The target was an SsgA family sporulation/cell division regulator.

Target sequence: MNPVIDQAVQVRLIATAPGPQAVPAVLHYQPADPLAVRMSFPPEISLDGSAVDWAFARELLDEGLRVPAGRGDVRVRPSGPDRTVMEFHADEGIAMVQLKTADVRRFLARSYEAVPAGAEPAYLGMERGLAELFGTA

Starting minibinder: MNFREWYAQLPDRDKEIVDLLLPHMREAAREFYKRHGIELTPDETADAFYLWLKRRGWRVIRF

Folding the sequences together gives this model.
Amino acid sequence: MNPVIDQAVQVRLIATAPGPQAVPAVLHYQPADPLAVRMSFPPEISLDGSAVDWAFARELLDEGLRVPAGRGDVRVRPSGPDRTVMEFHADEGIAMVQLKTADVRRFLARSYEAVPAGAEPAYLGMERGLAELFGTA
Amino acid sequence: MNFREWYAQLPDRDKEIVDLLLPHMREAAREFYKRHGIELTPDETADAFYLWLKRRGWRVIRF
């Protein structure tokens, strides 16, 4: 059974107040959803007080370490040699956070040890899904 | 709605992902036939792929 990965990181919120504000966040990866990563933020950073979770492609996060990536709700880009910026586009506005690129790189490396790039389809459980759809499981 | 109708509405990025994954579902359908004796046509395989994606909550495709 390949491990579930949860990695705590400190992120810096951009443009919400003077000076940097560090916020604890968690990057999540699970082999059962092999194409996606999730990032959770504590509820105190949301306007409605609920926990904030974002799901996006592992490939998007990886590409974003090298060049600006994403055209949708989640966008990732390098910011200098050691930092990565993520943008989260919601109806109420855009949240921007900065992470250490080394933290993101370490998270991705751990995820690739669990499910290598290109191996994701084998973890999707497609034949099992067919069995469940047709009542043979 | 079926696979063909759904696929036509997808943004290009999502179509690329579906194009990557659908051949793997076709391979799974061949293995499913070997194991259970149930043969799916290509259209039935595509429709099953669409239903399987919906059961997973679609987030595998959305970026």

Every structure and outcome here was computed, and none was confirmed by experiment.

## Step 1: A48M+R59L

At first pass, A48M+R59L seemed to hurt predicted binding. The binder's Ala48, in helix 3, had grazed the target's Leu130 and Leu133, while its loop residue Arg59 had no stable partner. The variant could not be placed reliably, so the cause remained unclear. The starting design stayed as our baseline.

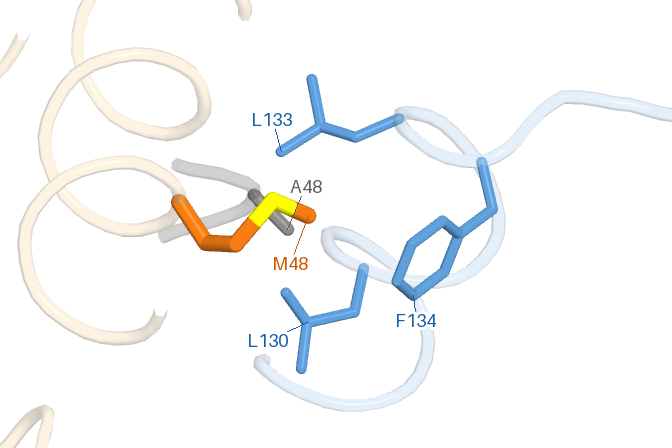
A48M beside target Leu130, Leu133 and Phe134, with the old side chain gray, the new one orange and target residues blue. Dashes in these pictures mark polar contacts in a single prediction; a bond that most other predictions lack is treated as absent in the text.

## Step 2: R13S+L21M

R13S+L21M was classed as enhancing predicted affinity and became the baseline. In binder helix 2, Arg13 had made no lasting contact. With the pose shifted, Ser13 hydrogen-bonded to the target's Asp73 and Ala55 backbone and nestled against Phe56 and Val74, suggesting a niche for a small polar group. The binder's flexible Met21 kept leucine's contact with target Leu35 and also reached Leu124 and Met126. Either mutation could have supplied the gain.

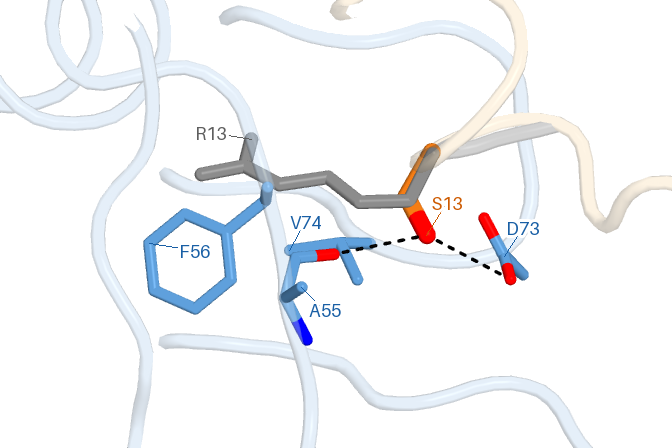
R13S among target Ala55, Phe56, Asp73 and Val74, with the old binder laid onto the new pose.

## Step 3: I17F+M21F

With I17F+M21F, the complex was predicted to form far less readily. The binder's Ile17 had rested on target Ala36, Ala55, Phe56 and Ala57, one helical turn from Met21. No dependable pose emerged, though two rigid rings may have been too bulky for these already occupied sites.

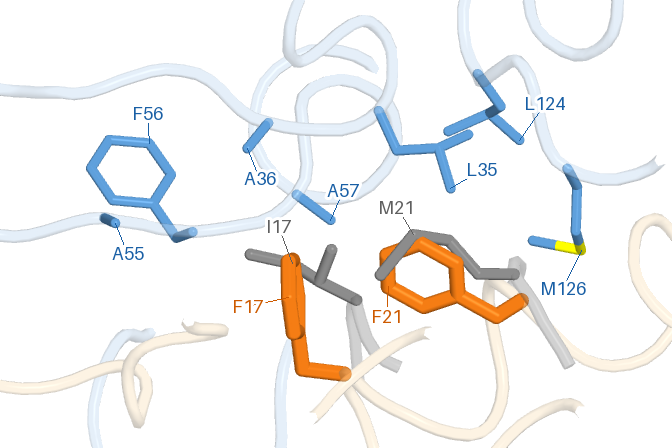
I17F+M21F with target Leu35, Ala36, Ala55, Phe56, Ala57, Leu124 and Met126.

## Step 4: F49V+R62V

The F49V+R62V variant was modelled as engaging the target less strongly than the baseline did. The binder's Phe49, in helix 3, had leaned on target Met126, and its loop residue Arg62 had brushed target Asp53 and Ala55. Neither valine held a contact, perhaps for lack of reach.

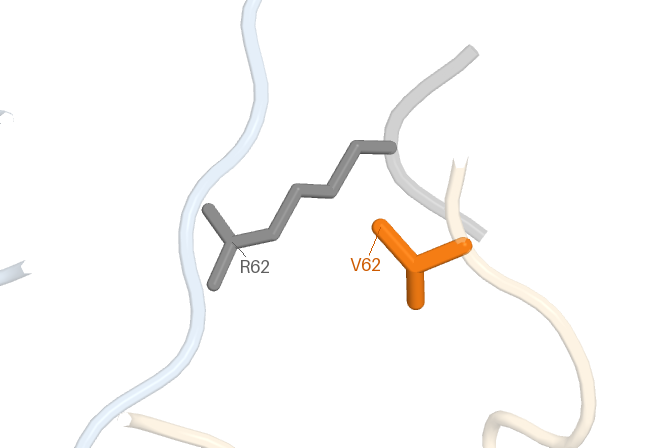
R62V, with the old binder laid onto the new pose and no target residue near enough to draw.

## Step 5: H24L+F63V

H24L+F63V looked like a much worse binder than the baseline in the prediction. The binder's His24, in helix 2, had lain against target Pro121, Leu124 and Met126, and its terminal Phe63 against target Val52. Losing the rings may have cost packing, but the pose was too uncertain to tell.

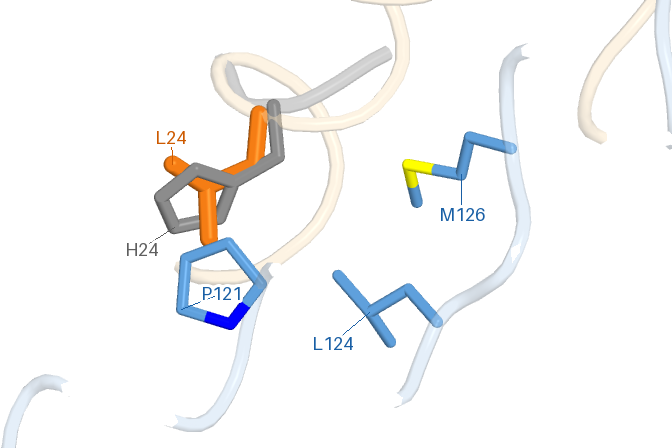
H24L near target Pro121, Leu124 and Met126, with the variant laid onto the earlier design's pose.

## Step 6: D14F+I61S

The computed effect of D14F+I61S on binding was an improvement, and both mutations were carried forward. In binder helix 2, Asp14 had only skimmed target Ala55, whereas Phe14 packed against it, plausibly a better match for a methyl group. In the binder's tail, Ser61 met target Asp53, where Ile61 had lacked a partner. Their contributions could not be separated.

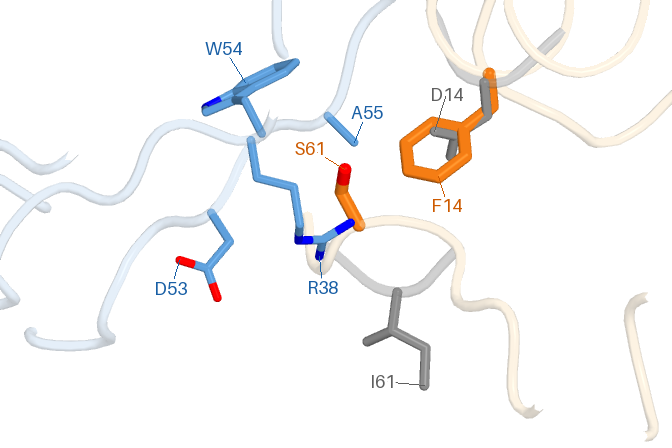
D14F+I61S with target Arg38, Asp53, Trp54 and Ala55.

## Step 7: F49L

F49L seemed to help predicted binding and joined the baseline. Curiously, the binder's Leu49 touched target Met126 more lightly than phenylalanine had, and its Met21 lost target Leu124. The contacts did not explain this gain, but position 49 evidently needed no ring.

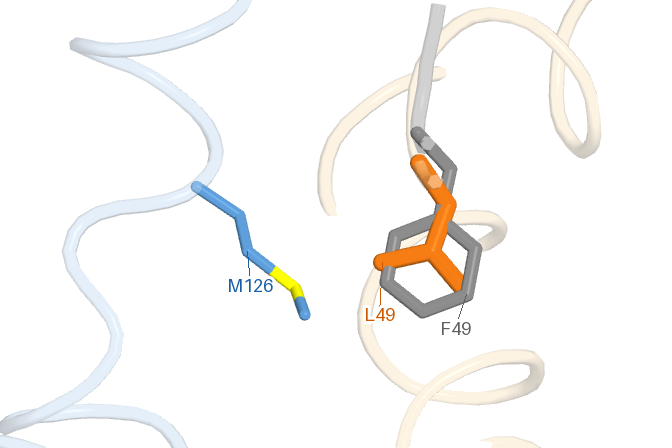
F49L beside target Met126.

## Step 8: L40V+R59V

L40V+R59V fell among the changes predicted to reduce affinity. Both positions lay in binder loops. Val40 still met target Phe134, and Val59 made a backbone hydrogen bond to target Arg38, which arginine had only grazed. The shorter Val40 may have fitted less snugly, but the contacts showed no obvious loss.

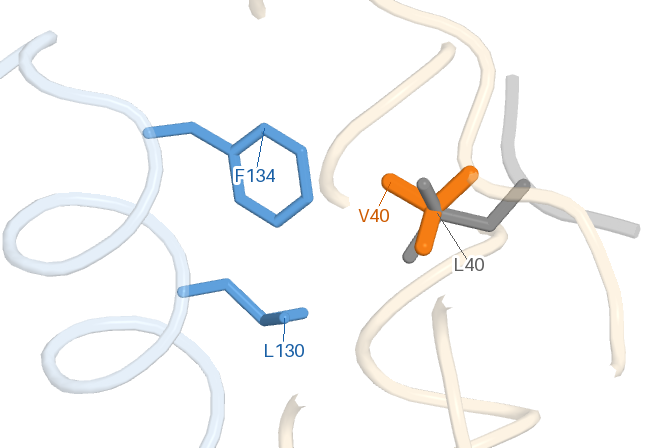
L40V near target Leu130 and Phe134.

## Step 9: A29W

After A29W, the complex was expected to form much less readily. In binder helix 2, Ala29 had scarcely reached target Leu130. Tryptophan pressed against it, while the binder's His24 lost target Met126. The large ring probably acted as a wedge, disturbing the packing around it.

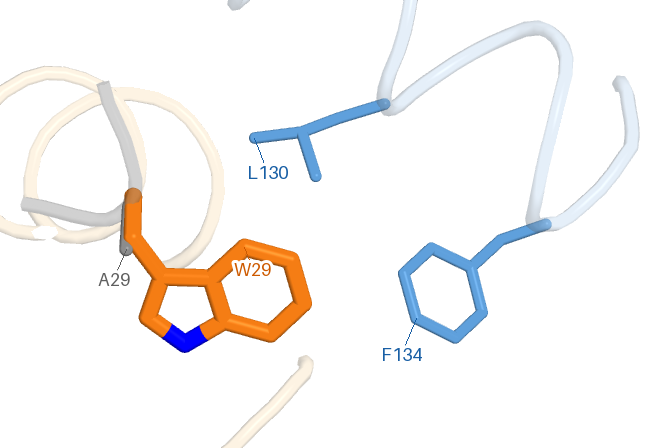
A29W near target Leu130 and Phe134.

## Step 10: D12E+W58F

The D12E+W58F variant was predicted to engage the target about as strongly as the baseline, which was retained. In binder helix 2, Glu12 kept aspartate's contact with target Gly72 and added a salt bridge to Arg71. In the binder's tail, Phe58 lacked the ring NH of tryptophan and lost the hydrogen bond to target Asp33. The two effects may have cancelled, or both may have been small.

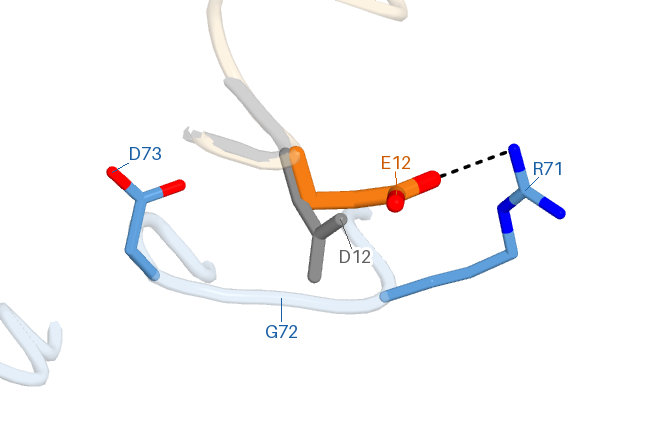
D12E beside target Arg71, Gly72 and Asp73.

## Step 11: A29M+A48I

As modelled, A29M+A48I looked like a far poorer binder than the baseline. Where the alanines had made only glancing contacts, Met29 packed against target Leu130 and Ile48 against target Phe134. Other contacts appeared, including a salt bridge from binder Arg55 to target Glu132. Yet the binder's Met21 and Met25 lost target Met126 and Leu130, respectively. Added bulk again seemed to displace more useful packing.

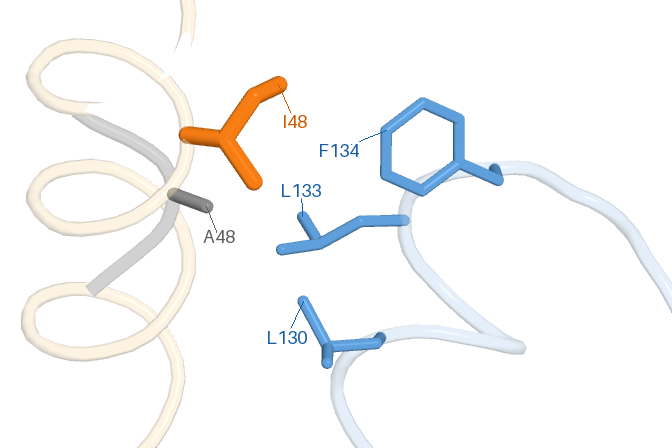
A48I near target Leu130, Leu133 and Phe134.

## Step 12: S13D+F14D

The effect of S13D+F14D on predicted binding was a large reduction. The binder's Asp13 hydrogen-bonded to the target backbone at Asp73 and Val74, but lost serine's bond to Ala55 and put a negative charge beside Asp73. Its Asp14 gave up phenylalanine's contact with target Ala55. Repulsion and lost packing could both have contributed.

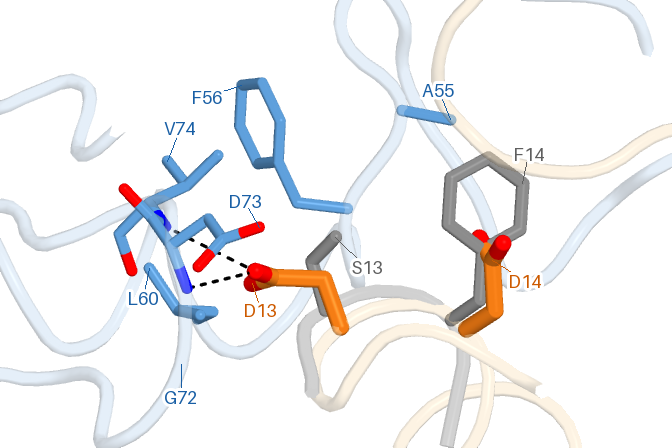
S13D+F14D with target Ala55, Phe56, Leu60, Gly72, Asp73 and Val74.

## Step 13: I17K+L40K

I17K+L40K appeared to hurt predicted binding badly. The binder's Ile17 had covered the patch around target Phe56, and its Leu40 had rested on target Phe134. No trustworthy pose was found, but charged lysines would be expected to suit such greasy surfaces poorly.

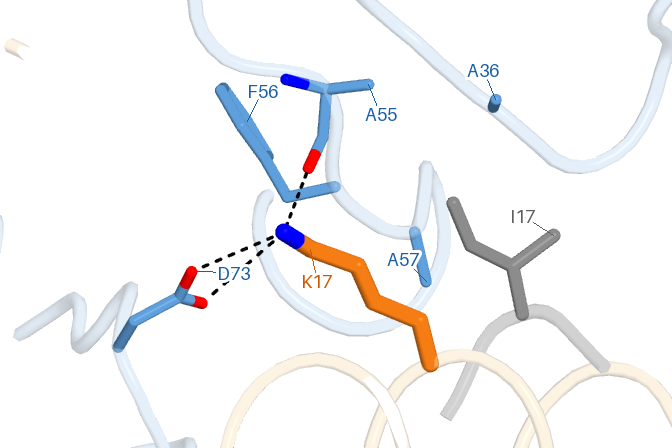
I17K with target Ala36, Ala55, Phe56, Ala57 and Asp73.

## Step 14: I17V

The prediction classed I17V as affinity-reducing. The binder's Val17 retained target Ala36, Phe56 and Ala57 but no longer reached Ala55. Since removing one carbon was enough to matter, isoleucine probably filled this site closely.

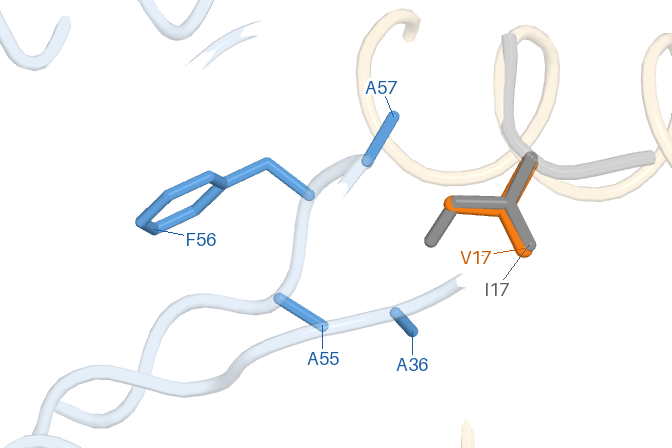
I17V against target Ala36, Ala55, Phe56 and Ala57.

## Step 15: R35Y+H36Q

With R35Y+H36Q, the modelled complex formed less readily. Near the end of binder helix 2, neutral Tyr35 could not replace arginine's salt bridge to target Glu127, and Gln36 lost histidine's contact with target Thr136. A new contact between binder Ala48 and target Phe134 apparently did not compensate.

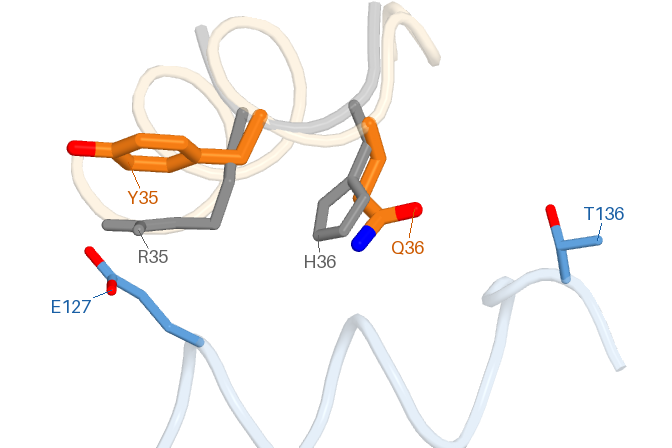
R35Y+H36Q near target Glu127 and Thr136.

## Step 16: D12E+S13E

The D12E+S13E variant was computed to engage the target less strongly than the baseline. The binder's Glu12 again formed a salt bridge with target Arg71. Its Glu13, like the earlier aspartate, lost the hydrogen bond to target Ala55 and brought like charge near Asp73. That made position 13 the likelier cause, although S13E was never tested alone.

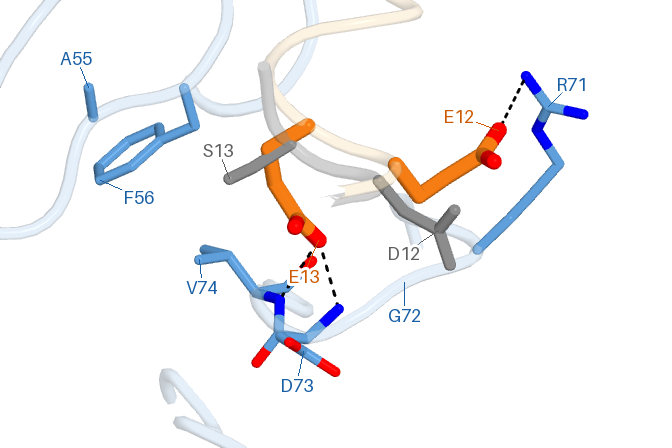
D12E+S13E with target Ala55, Phe56, Arg71, Gly72, Asp73 and Val74.

## Step 17: F14L+W52F

F14L+W52F looked like a better binder than the baseline in the prediction, and was kept. The binder's Leu14 preserved the contact with target Ala55. In binder helix 3, Phe52 retained tryptophan's contacts with target Met126 and Gly129 and traded Leu124 for Gly125. Elsewhere, binder Glu16 gained a salt bridge to target Arg71, while binder His24 lost target Met126. The smaller hydrophobic side chains may have seated better, though neither could be credited alone.

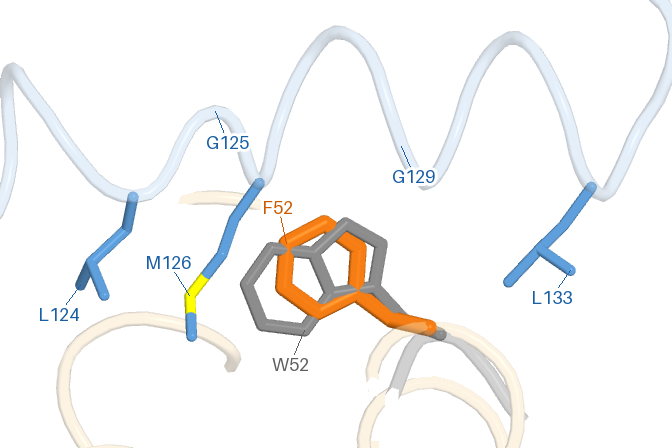
W52F with target Leu124, Gly125, Met126, Gly129 and Leu133.

## The final design

That variant was the best overall, with predicted binding far better than the start's. It carried R13S+D14L+L21M+F49L+W52F+I61S.

Final sequence: MNFREWYAQLPDSLKEIVDLMLPHMREAAREFYKRHGIELTPDETADALYLFLKRRGWRVSRF

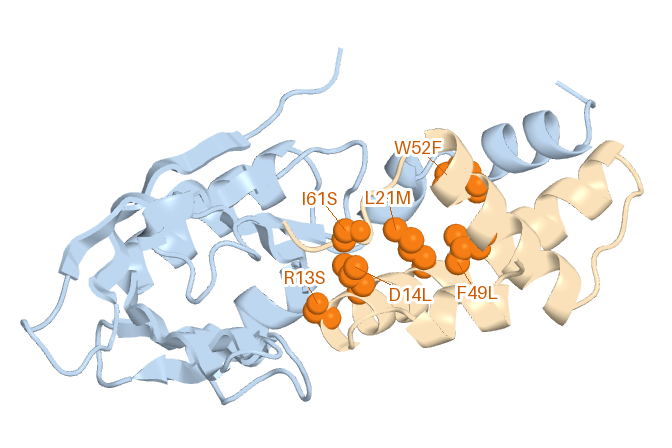
The whole final complex, with the target pale blue, the binder pale orange and side chains that differ from the start as orange spheres.

So what did this target want? At its strands and neighbouring loop, the predictions favored a binder with a small, uncharged hydrogen-bonding residue at 13, a hydrophobic one at 14 and isoleucine at 17, accompanied by serine at 61. Along the target's stretch from Pro121 to Phe134, the interface rested on the binder's Met21, His24, Met25, Phe32, Leu40 and Phe52. Leucine was preferred at binder position 49, and Arg35 and His36 fared better than their paired replacements.

The predictions disfavored designs with an acid at binder position 13, bulk in place of the alanines at 29 and 48, paired rings at 17 and 21, or lysines at 17 and 40. Much of that evidence came from double mutations, but overall it favored moderately sized hydrophobic side chains and compatible charges over simply adding contacts.